# Mutating a helical minibinder against ACR from Rhodobacterales

The target was ACR, a protein from Rhodobacterales, and the sequence used may represent one domain of it. Its binding site combined a helical patch with loops bearing aromatic and charged side chains. All structures and binding effects here were model predictions, and experiments might show something different.

Target sequence: MTRTALFSFLTTIATATAAFSACSETHVDLKGDWGQARFMVEVADDPAERSQGLMNRENMARSAGMLFVYEFPQRVAFWMRNTLIPLDMIFLDDTGTVQRVHENAIPLDETAIPGGDNIQYVLEINAGLAALYGIDEGTVLRHPSIGENAVWGCKDEN

Starting binder, 66 residues: MKAALESALDKAYDQLQKDLEKGYIEMLRLVAEEGPDDETHRAVQQANDEANAFMQQAYEEIKKRL

This is the structural model for those sequences.
């Protein structure tokens, strides 16, 4: 095995680590003027998964969340029916840009929470984390589920 | 002419989405007050999903023809 084979092996490893750190189905990245954050997510991308959501979960790891994916931008409404974990709800448009944050959704409260216009993605995380990081309108999210209109593409550096 | 028709379509579609949302939120409220099972709530959510899909499909078809 020559020095050329070893060099090619190292190049392959470097490429793999770069791809592994950018986008994955299992996490979202958020960035804004406040910095960046990563949450490990389950994806709910059909009506049954979206309807179930985080219902009946007794807890969720601090760095975990759920990404709800709709087929197109629309008006959405969420609620805390059968939801035991206090949550922040982050509503995003088709570009992955945060349009609204609903902080500290109350467990078991069945009052509908409107997400606003032109919403295609919703990120649910533990309550208080949006405020802690400074996640607000204009924050951008990166995930493979965000389509061609993504303002922060999966191939973008950082 | 095309710009005027496209603007009118967008305004009409926006109003339909608002009206659907109002109806959806009212249905969720009534279902919550009546104390029905989770199956009823899922049916209301599914119906709302289907209505949104239908409206989006119709909007896109009309817009293509403008």
């Amino acid at each position: 095995m020559t020095r050329t084979a070893l060099f090619s092996f190292l190049t392959t490893i470097a490429t793999a680590t770069a791809a592994f750190s950018a986008c994955s189905e299992t996490h979202v990245d958020l960035k804004g003027d406040w910095g960046q954050a990563r949450f490990m997510v389950e994806v709910a991308d059909d009506p049954a998964e979206r309807s179930q959501g985080l219902m009946n979960r007794e807890n969720m790891a601090r760095s975990a969340g759920m990404l709800f994916v709709y087929e197109f931008p629309q008006r959405v409404a969420f609620w805390m029916r059968n939801t035991l974990i206090p949550l922040d709800m982050i509503f995003l448009d088709d570009t992955g840009t945060v349009q609204r944050v609903h902080e500290n959704a109350i467990p078991l409260d069945e009052t509908a929470i409107p997400g606003g216009d032109n919403i295609q993605y919703v990120l649910e995380i533990n309550a208080g984390l949006a405020a802690l990081y400074g996640i607000d309108e204009g924050t951008v999210l990166r995930h493979p589920s965000i389509g061609e209109n993504a303002v922060w593409g999966c191939k973008d550096e950082n | 002419m095309k710009a005027a028709l496209e603007s009118a379509l967008d305004k009409a579609y926006d109003q339909l989405q608002k009206d659907l949302e109002k109806g959806y939120i009212e249905m969720l409220r009534l279902v919550a007050e009546e104390g029905p099972d989770d199956e009823t709530h899922r049916a209301v959510q599914q119906a709302n999903d289907e209505a949104n899909a239908f409206m989006q499909q119709a909007y896109e078809e009309i817009k293509k023809r403008l």

The binder had two helices joined by a loop. Its first helix lay along target Arg75, Ala77, Trp79, Glu110 and Ala112. Its second faced target Arg81 and Asn82, the helical residues Pro47, Arg50 and Ser51, and then Phe72 and Gln74. Every mutation was made in the binder, and each mutant was compared with its parent, the best design up to that point.

Mutant 1. Gln45 to Trp with Gln46 to Tyr ranked lower than the starting design. In the parent's second helix, Gln45 hydrogen-bonded to target Ser51 and Gln46 rested against target Pro47. The mutant could not be placed reliably on the target. Two adjacent aromatic rings may have been too bulky for this helical patch.

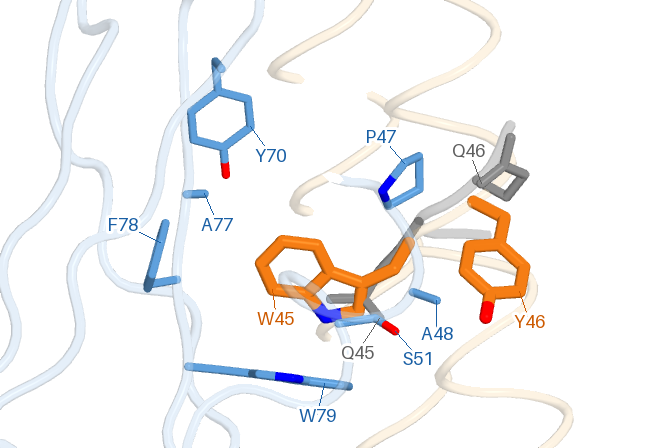
Gln45 to Trp and Gln46 to Tyr near target Pro47 and Ser51, with old side chains gray, new ones orange and target residues blue. Only one of the repeated predictions is pictured each time, with dashes for its possible hydrogen bonds; a bond that most other predictions lack is treated as absent in the text.

Mutant 2. Pro36 to Gln, Gln46 to Trp and Asn52 to Phe were together predicted to destabilize the complex. The backbone of loop residue Pro36 had hydrogen-bonded to target Arg81, while Asn52 had lain against target Phe72 and Gln74. The binding geometry became uncertain. An aromatic at position 46 had again accompanied a loss, though never as the sole mutation.

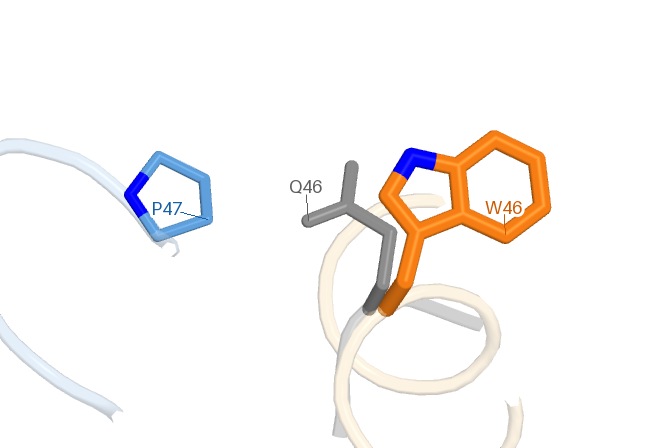
Gln46 to Trp beside target Pro47, with the mutant laid onto the parent's pose.

Mutant 3. With Asp38 to Arg, Arg42 to Lys and Gln46 to Lys, predicted affinity fell. Asp38 had formed a salt bridge with target Arg81 and a hydrogen bond with target Asn82, whereas Arg42 only grazed target Ser51. No dependable arrangement emerged, but placing a positive charge opposite Arg81 was a plausible cause.

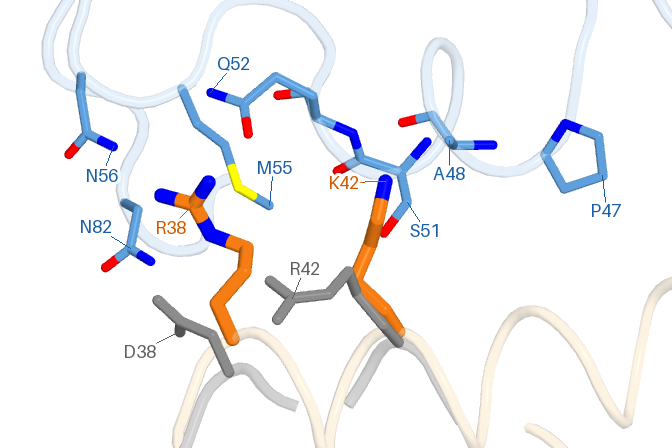
Asp38 to Arg and Arg42 to Lys near target Ser51 and Asn82, superimposed on the parent's pose.

Mutant 4. Asp37 to Ser, Asp49 to Glu and Gln56 to Tyr scored far above the parent, and all three were carried forward. Glu49, one carbon longer than Asp, kept the salt bridge to target Arg50 and also reached target Pro47, although it came near the like charge of target Glu71. Tyr56 met target Phe72 as Gln had, probably offering that ring a broader surface. Position 37, in the loop, still only brushed target Arg81. The gain could not be assigned to any single mutation.

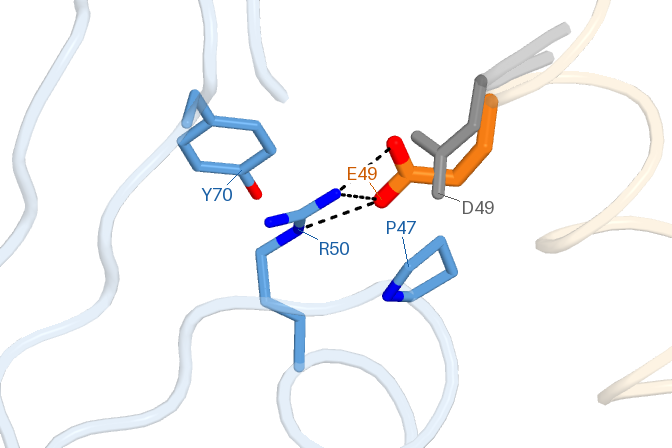
Asp49 to Glu among target Pro47, Arg50 and Tyr70.

Mutant 5. Ala4 to Glu with Pro36 to Ala ranked higher and became the parent. Position 4 had no lasting target contact, and position 36 by now only skimmed target Arg81, as either Pro or Ala. Elsewhere, binder His41 switched its hydrogen bond from target Trp79 to Arg81. Removing proline may have relaxed the loop, but the direct contacts did not explain the gain.

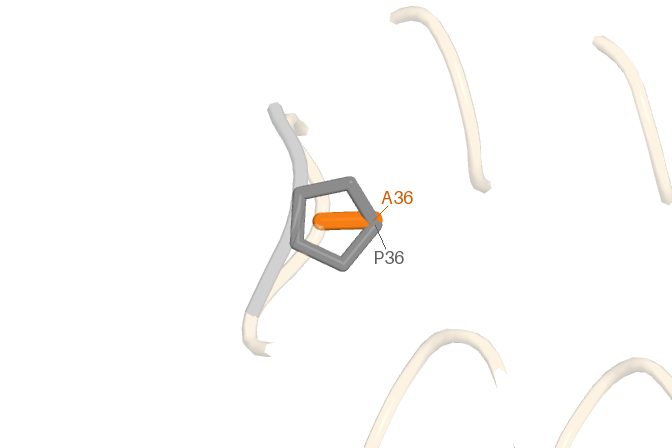
Pro36 to Ala, with no target residue close enough to be drawn.

Mutant 6. Lys18 to Pro with Glu21 to Gln scored below the parent. Both first-helix positions stayed against target Arg75, but Gln21 traded the salt bridge for hydrogen bonds to Arg75 and the backbone of target Val76. Binder Gln17 gained a hydrogen bond to the Arg75 backbone, while binder Tyr24 left target Ala77. Proline lacks the amide hydrogen that helices rely on, so it may have distorted this one.

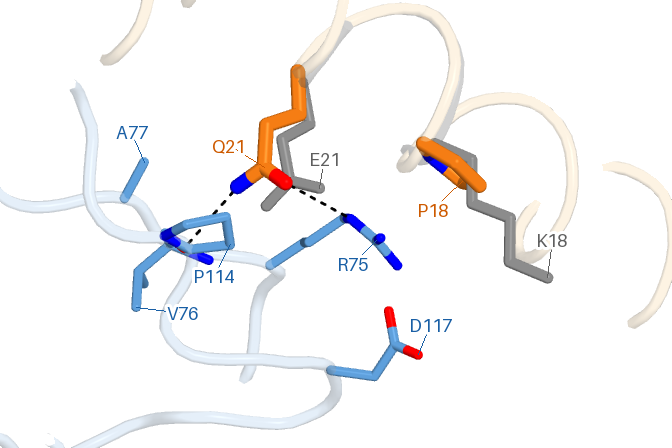
Lys18 to Pro and Glu21 to Gln near target Arg75, Val76 and Ala77.

Mutant 7. Predicted affinity fell with Ala36 to Met and Glu49 to Ala. Met36 remained at the fringe of target Arg81, while Ala49 lost hold of target Pro47 and Arg50. This suggested that Glu49's packing and salt bridge outweighed any repulsion from target Glu71.

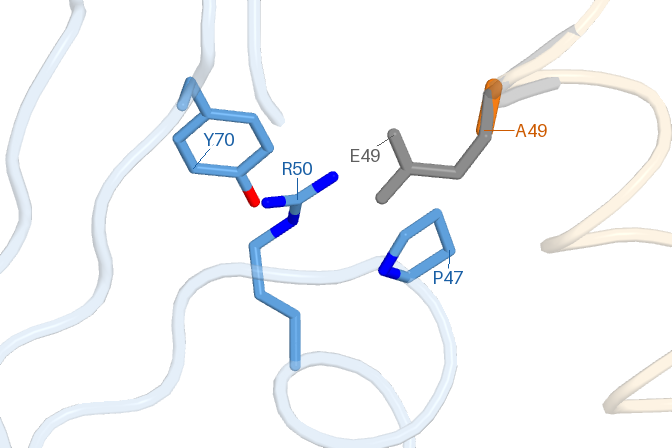
Glu49 to Ala facing target Pro47, Arg50 and Tyr70.

Mutant 8. Glu49 to Tyr with Tyr56 to Thr ranked far lower. The mutant's placement was unreliable, leaving only the parent's contacts to reason from. Tyrosine could not supply a negative charge for target Arg50, and short, branched threonine probably offered target Phe72 less surface.

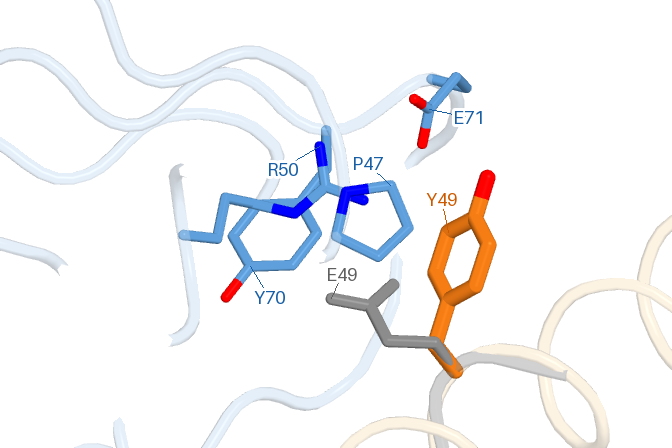
Glu49 to Tyr near target Arg50 and Glu71, overlaid on the parent's pose.

Mutant 9. His41 to Ala with Gln45 to His was predicted to stabilize the complex, and both were kept. Ala41 gave up the hydrogen bond to target Arg81 but still nestled against it and target Trp79. His45 replaced a hydrogen bond to target Ser51 with packing across Pro47, Arg50 and Ser51. Binder Val31 now reached Trp79, and the backbone of binder Ala36 hydrogen-bonded to Arg81. A smaller residue at 41 may have let the binder settle closer while the ring at 45 covered the target helix.

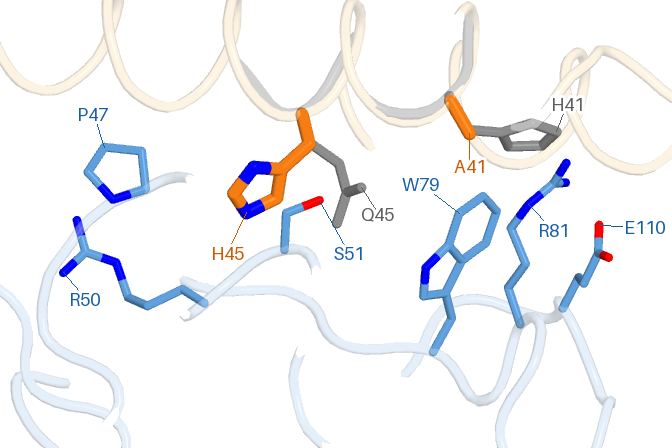
His41 to Ala and Gln45 to His with target Pro47, Arg50, Ser51, Trp79 and Arg81.

Mutant 10. Lys18 to Tyr, Ala41 to Tyr and Asn52 to Tyr scored far below the new parent. These positions had touched target Arg75, Trp79 and Arg81, and Phe72 and Gln74, respectively. No trustworthy binding mode was found. Crowding seemed likely, especially where a large ring replaced the methyl group at 41.

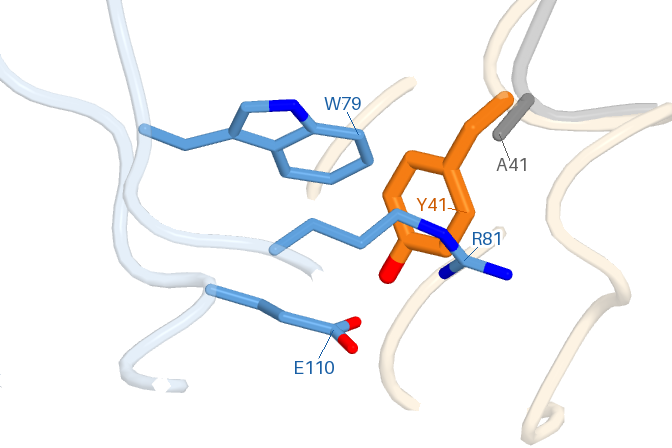
Ala41 to Tyr beside target Trp79 and Arg81, laid onto the parent's pose.

Mutant 11. Glu49 to Trp with Ala53 to Trp was predicted to destabilize the complex greatly, and its geometry was uncertain. The pair removed the charge that had matched target Arg50 and put a bulky ring where alanine had met target Phe72. Every mutant that replaced Glu49 had ranked lower, consistent with a preference for an acid there.

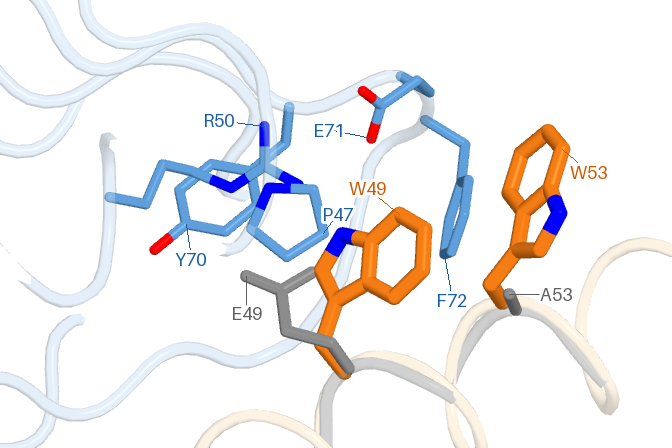
Glu49 to Trp and Ala53 to Trp near target Arg50 and Phe72, superimposed on the parent's pose.

Mutant 12. After Glu21 to Asp and Ala32 to Met, predicted affinity fell sharply, and the binder had no well-defined position. Aspartate kept the charge but may have been too short to lie along target Arg75 as glutamate had. Alternatively, methionine may have crowded target Glu110, which Ala32 had touched.

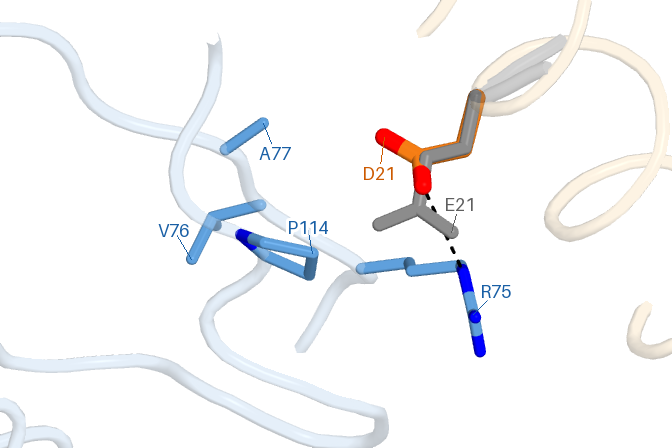
Glu21 to Asp near target Arg75, Val76 and Ala77.

Mutant 13. Glu21 to Met with Ala53 to Arg scored about level with the parent, which was retained. Met21 lost the salt bridge but spread across target Arg75, Val76 and Ala77, so nonpolar contact may have compensated. Arg53 stayed against target Phe72. Meanwhile, binder Lys18 sat near the like charge of Arg75, and binder Ile25 lost Ala77.

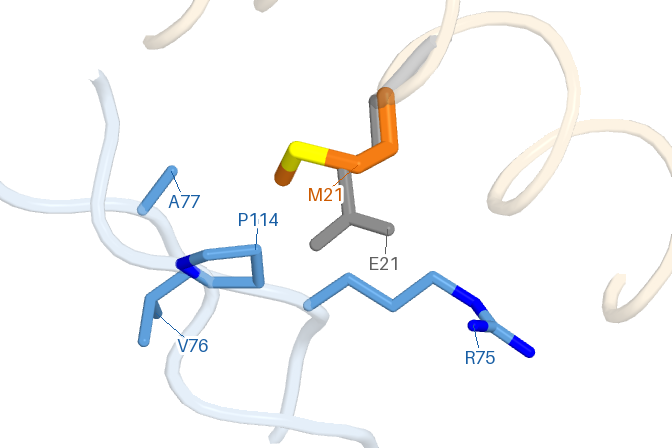
Glu21 to Met alongside target Arg75, Val76 and Ala77.

Mutant 14. Glu21 to Gln, Ile25 to Met and Ser37 to Trp ranked far lower. Gln21 again exchanged the salt bridge for hydrogen bonds to target Arg75 and the Val76 backbone. Met25 kept target Ala77 and Ala112 and added Pro114, while Trp37 hardly met target Arg81. Glutamine may have supplied neither glutamate's charge nor methionine's nonpolar surface, but the contacts did not account for so large a drop.

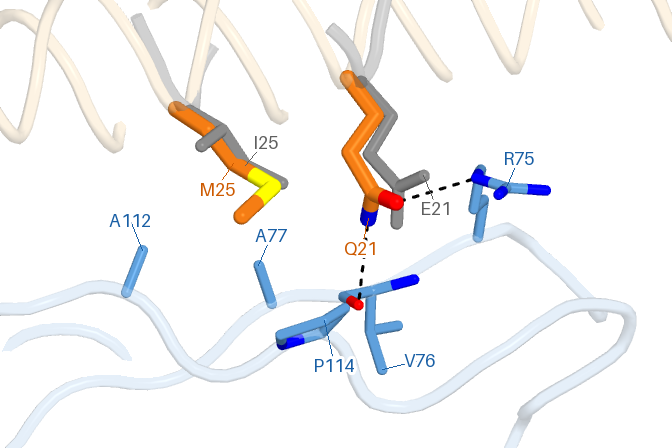
Glu21 to Gln and Ile25 to Met near target Arg75, Ala112 and Pro114.

Mutant 15. Glu21 to Met, Ile25 to Val and Arg65 to Ala left predicted affinity essentially unchanged, and none was adopted. Met21 again covered target Arg75, Val76 and Ala77. The shorter Val25 held target Ala112 but lost Ala77, as did binder Tyr24, and position 65 lay off the interface. This second tie supported methionine as a workable alternative at 21.

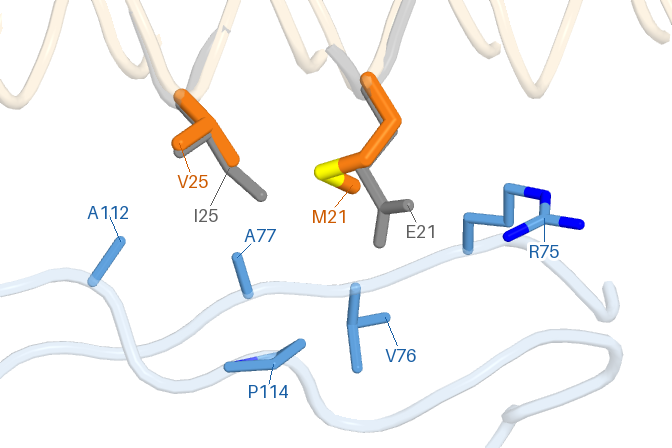
Glu21 to Met and Ile25 to Val with target Arg75, Ala77 and Ala112.

Mutant 16. Lys18 to Arg, Glu21 to Tyr and Tyr56 to Gln scored far below the parent. Tyr21 lay across target Arg75, Val76 and Ala77 and hydrogen-bonded to the Val76 backbone. However, Arg18 brought positive charge near Arg75 with the salt bridge gone, and binder Gln17 and Ile25 lost Arg75 and Ala77, respectively. Gln56 still touched target Phe72, though losing the ring may have undone part of the gain in mutant 4.

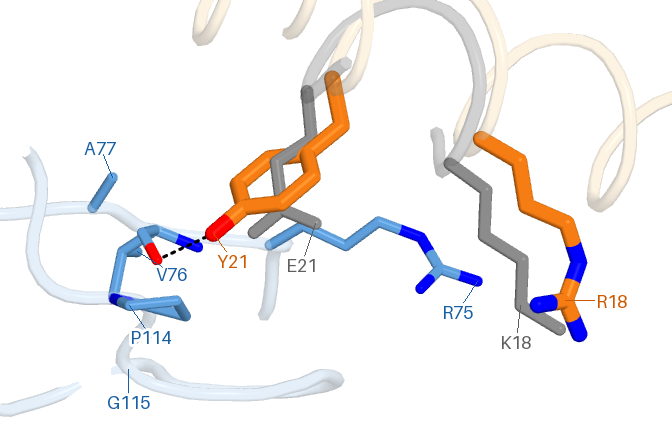
Lys18 to Arg and Glu21 to Tyr near target Arg75, Val76 and Ala77.

Mutant 17. Gln17 to Ile, Glu21 to Ile and Arg42 to Tyr were predicted to destabilize the complex severely. Gln17 and Glu21 had both flanked target Arg75, while Arg42 was marginal to target Ser51. The mutant could not be positioned with confidence. Stiff, branched isoleucines may have followed Arg75 less well than flexible side chains did.

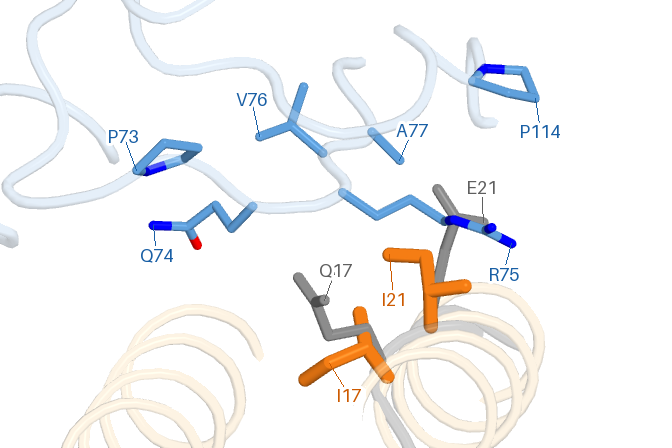
Gln17 to Ile and Glu21 to Ile around target Arg75 and Val76.

Mutant 18. Tyr24 to Ile with Ala41 to Gly ranked far lower. Ile24 lost target Ala77, as did binder Ile25, and Gly41 kept only a faint touch on target Trp79. Binder His45 left target Pro47 and Arg50 to lie against and hydrogen-bond to Trp79. Glycine removed a useful-looking methyl group and may also have loosened the second helix.

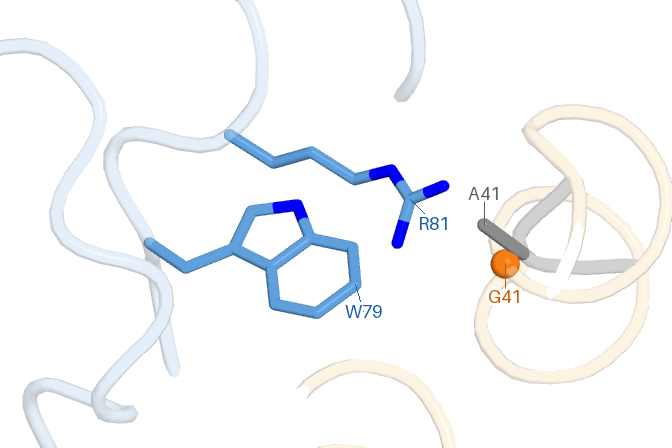
Ala41 to Gly opposite target Trp79 and Arg81.

Mutant 19. With Tyr13 to Met, Tyr24 to Trp and Ala53 to Leu, predicted affinity fell steeply. Met13 lost tyrosine's light contact with target Phe72 and Pro73. Although larger, Trp24 and Leu53 only grazed target Ala77 and Phe72, respectively. Binder Gln17, Ile25 and His45 also lost contacts, suggesting that the fit had shifted along both helices.

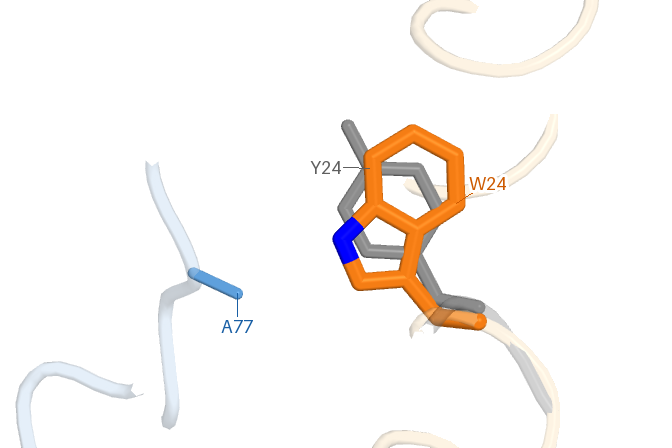
Tyr24 to Trp beside target Ala77.

The best design was mutant 9, which ranked far higher than the start and had a confidently predicted interface. It carried Ala4 to Glu, Pro36 to Ala, Asp37 to Ser, His41 to Ala, Gln45 to His, Asp49 to Glu and Gln56 to Tyr.

Final sequence: MKAELESALDKAYDQLQKDLEKGYIEMLRLVAEEGASDETARAVHQANEEANAFMYQAYEEIKKRL

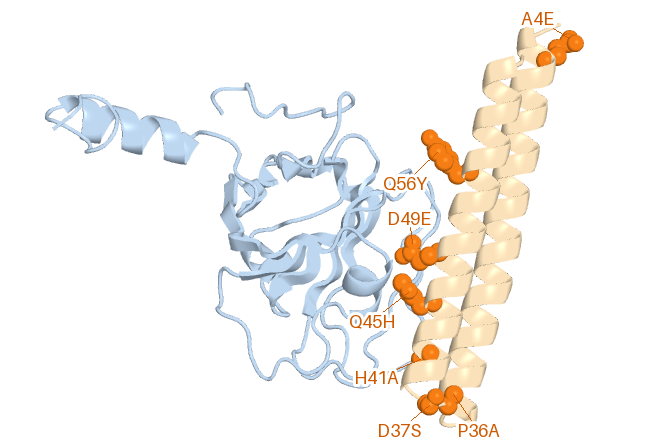
The final complex, with the target pale blue, the binder pale orange and side chains that differ from the start as orange spheres.

Because mutations always came in groups, preferences at single positions remained inferences. The predictions favored an acidic partner for each of the site's arginines: binder Glu21 for target Arg75, Asp38 for Arg81 and Glu49 for Arg50. Long, flexible methionine was also tolerated at 21. Between these anchors they favored close packing, with binder Tyr24 and Ile25 against target Ala77, Leu28, Val31 and a small Ala41 against Trp79, His45 across the target helix, and Tyr56 against Phe72. They disfavored mutants with proline in the first helix, glycine or tyrosine at 41, a positive charge at 38, no acid at 49, or bulky aromatics at 46, 52 and 53.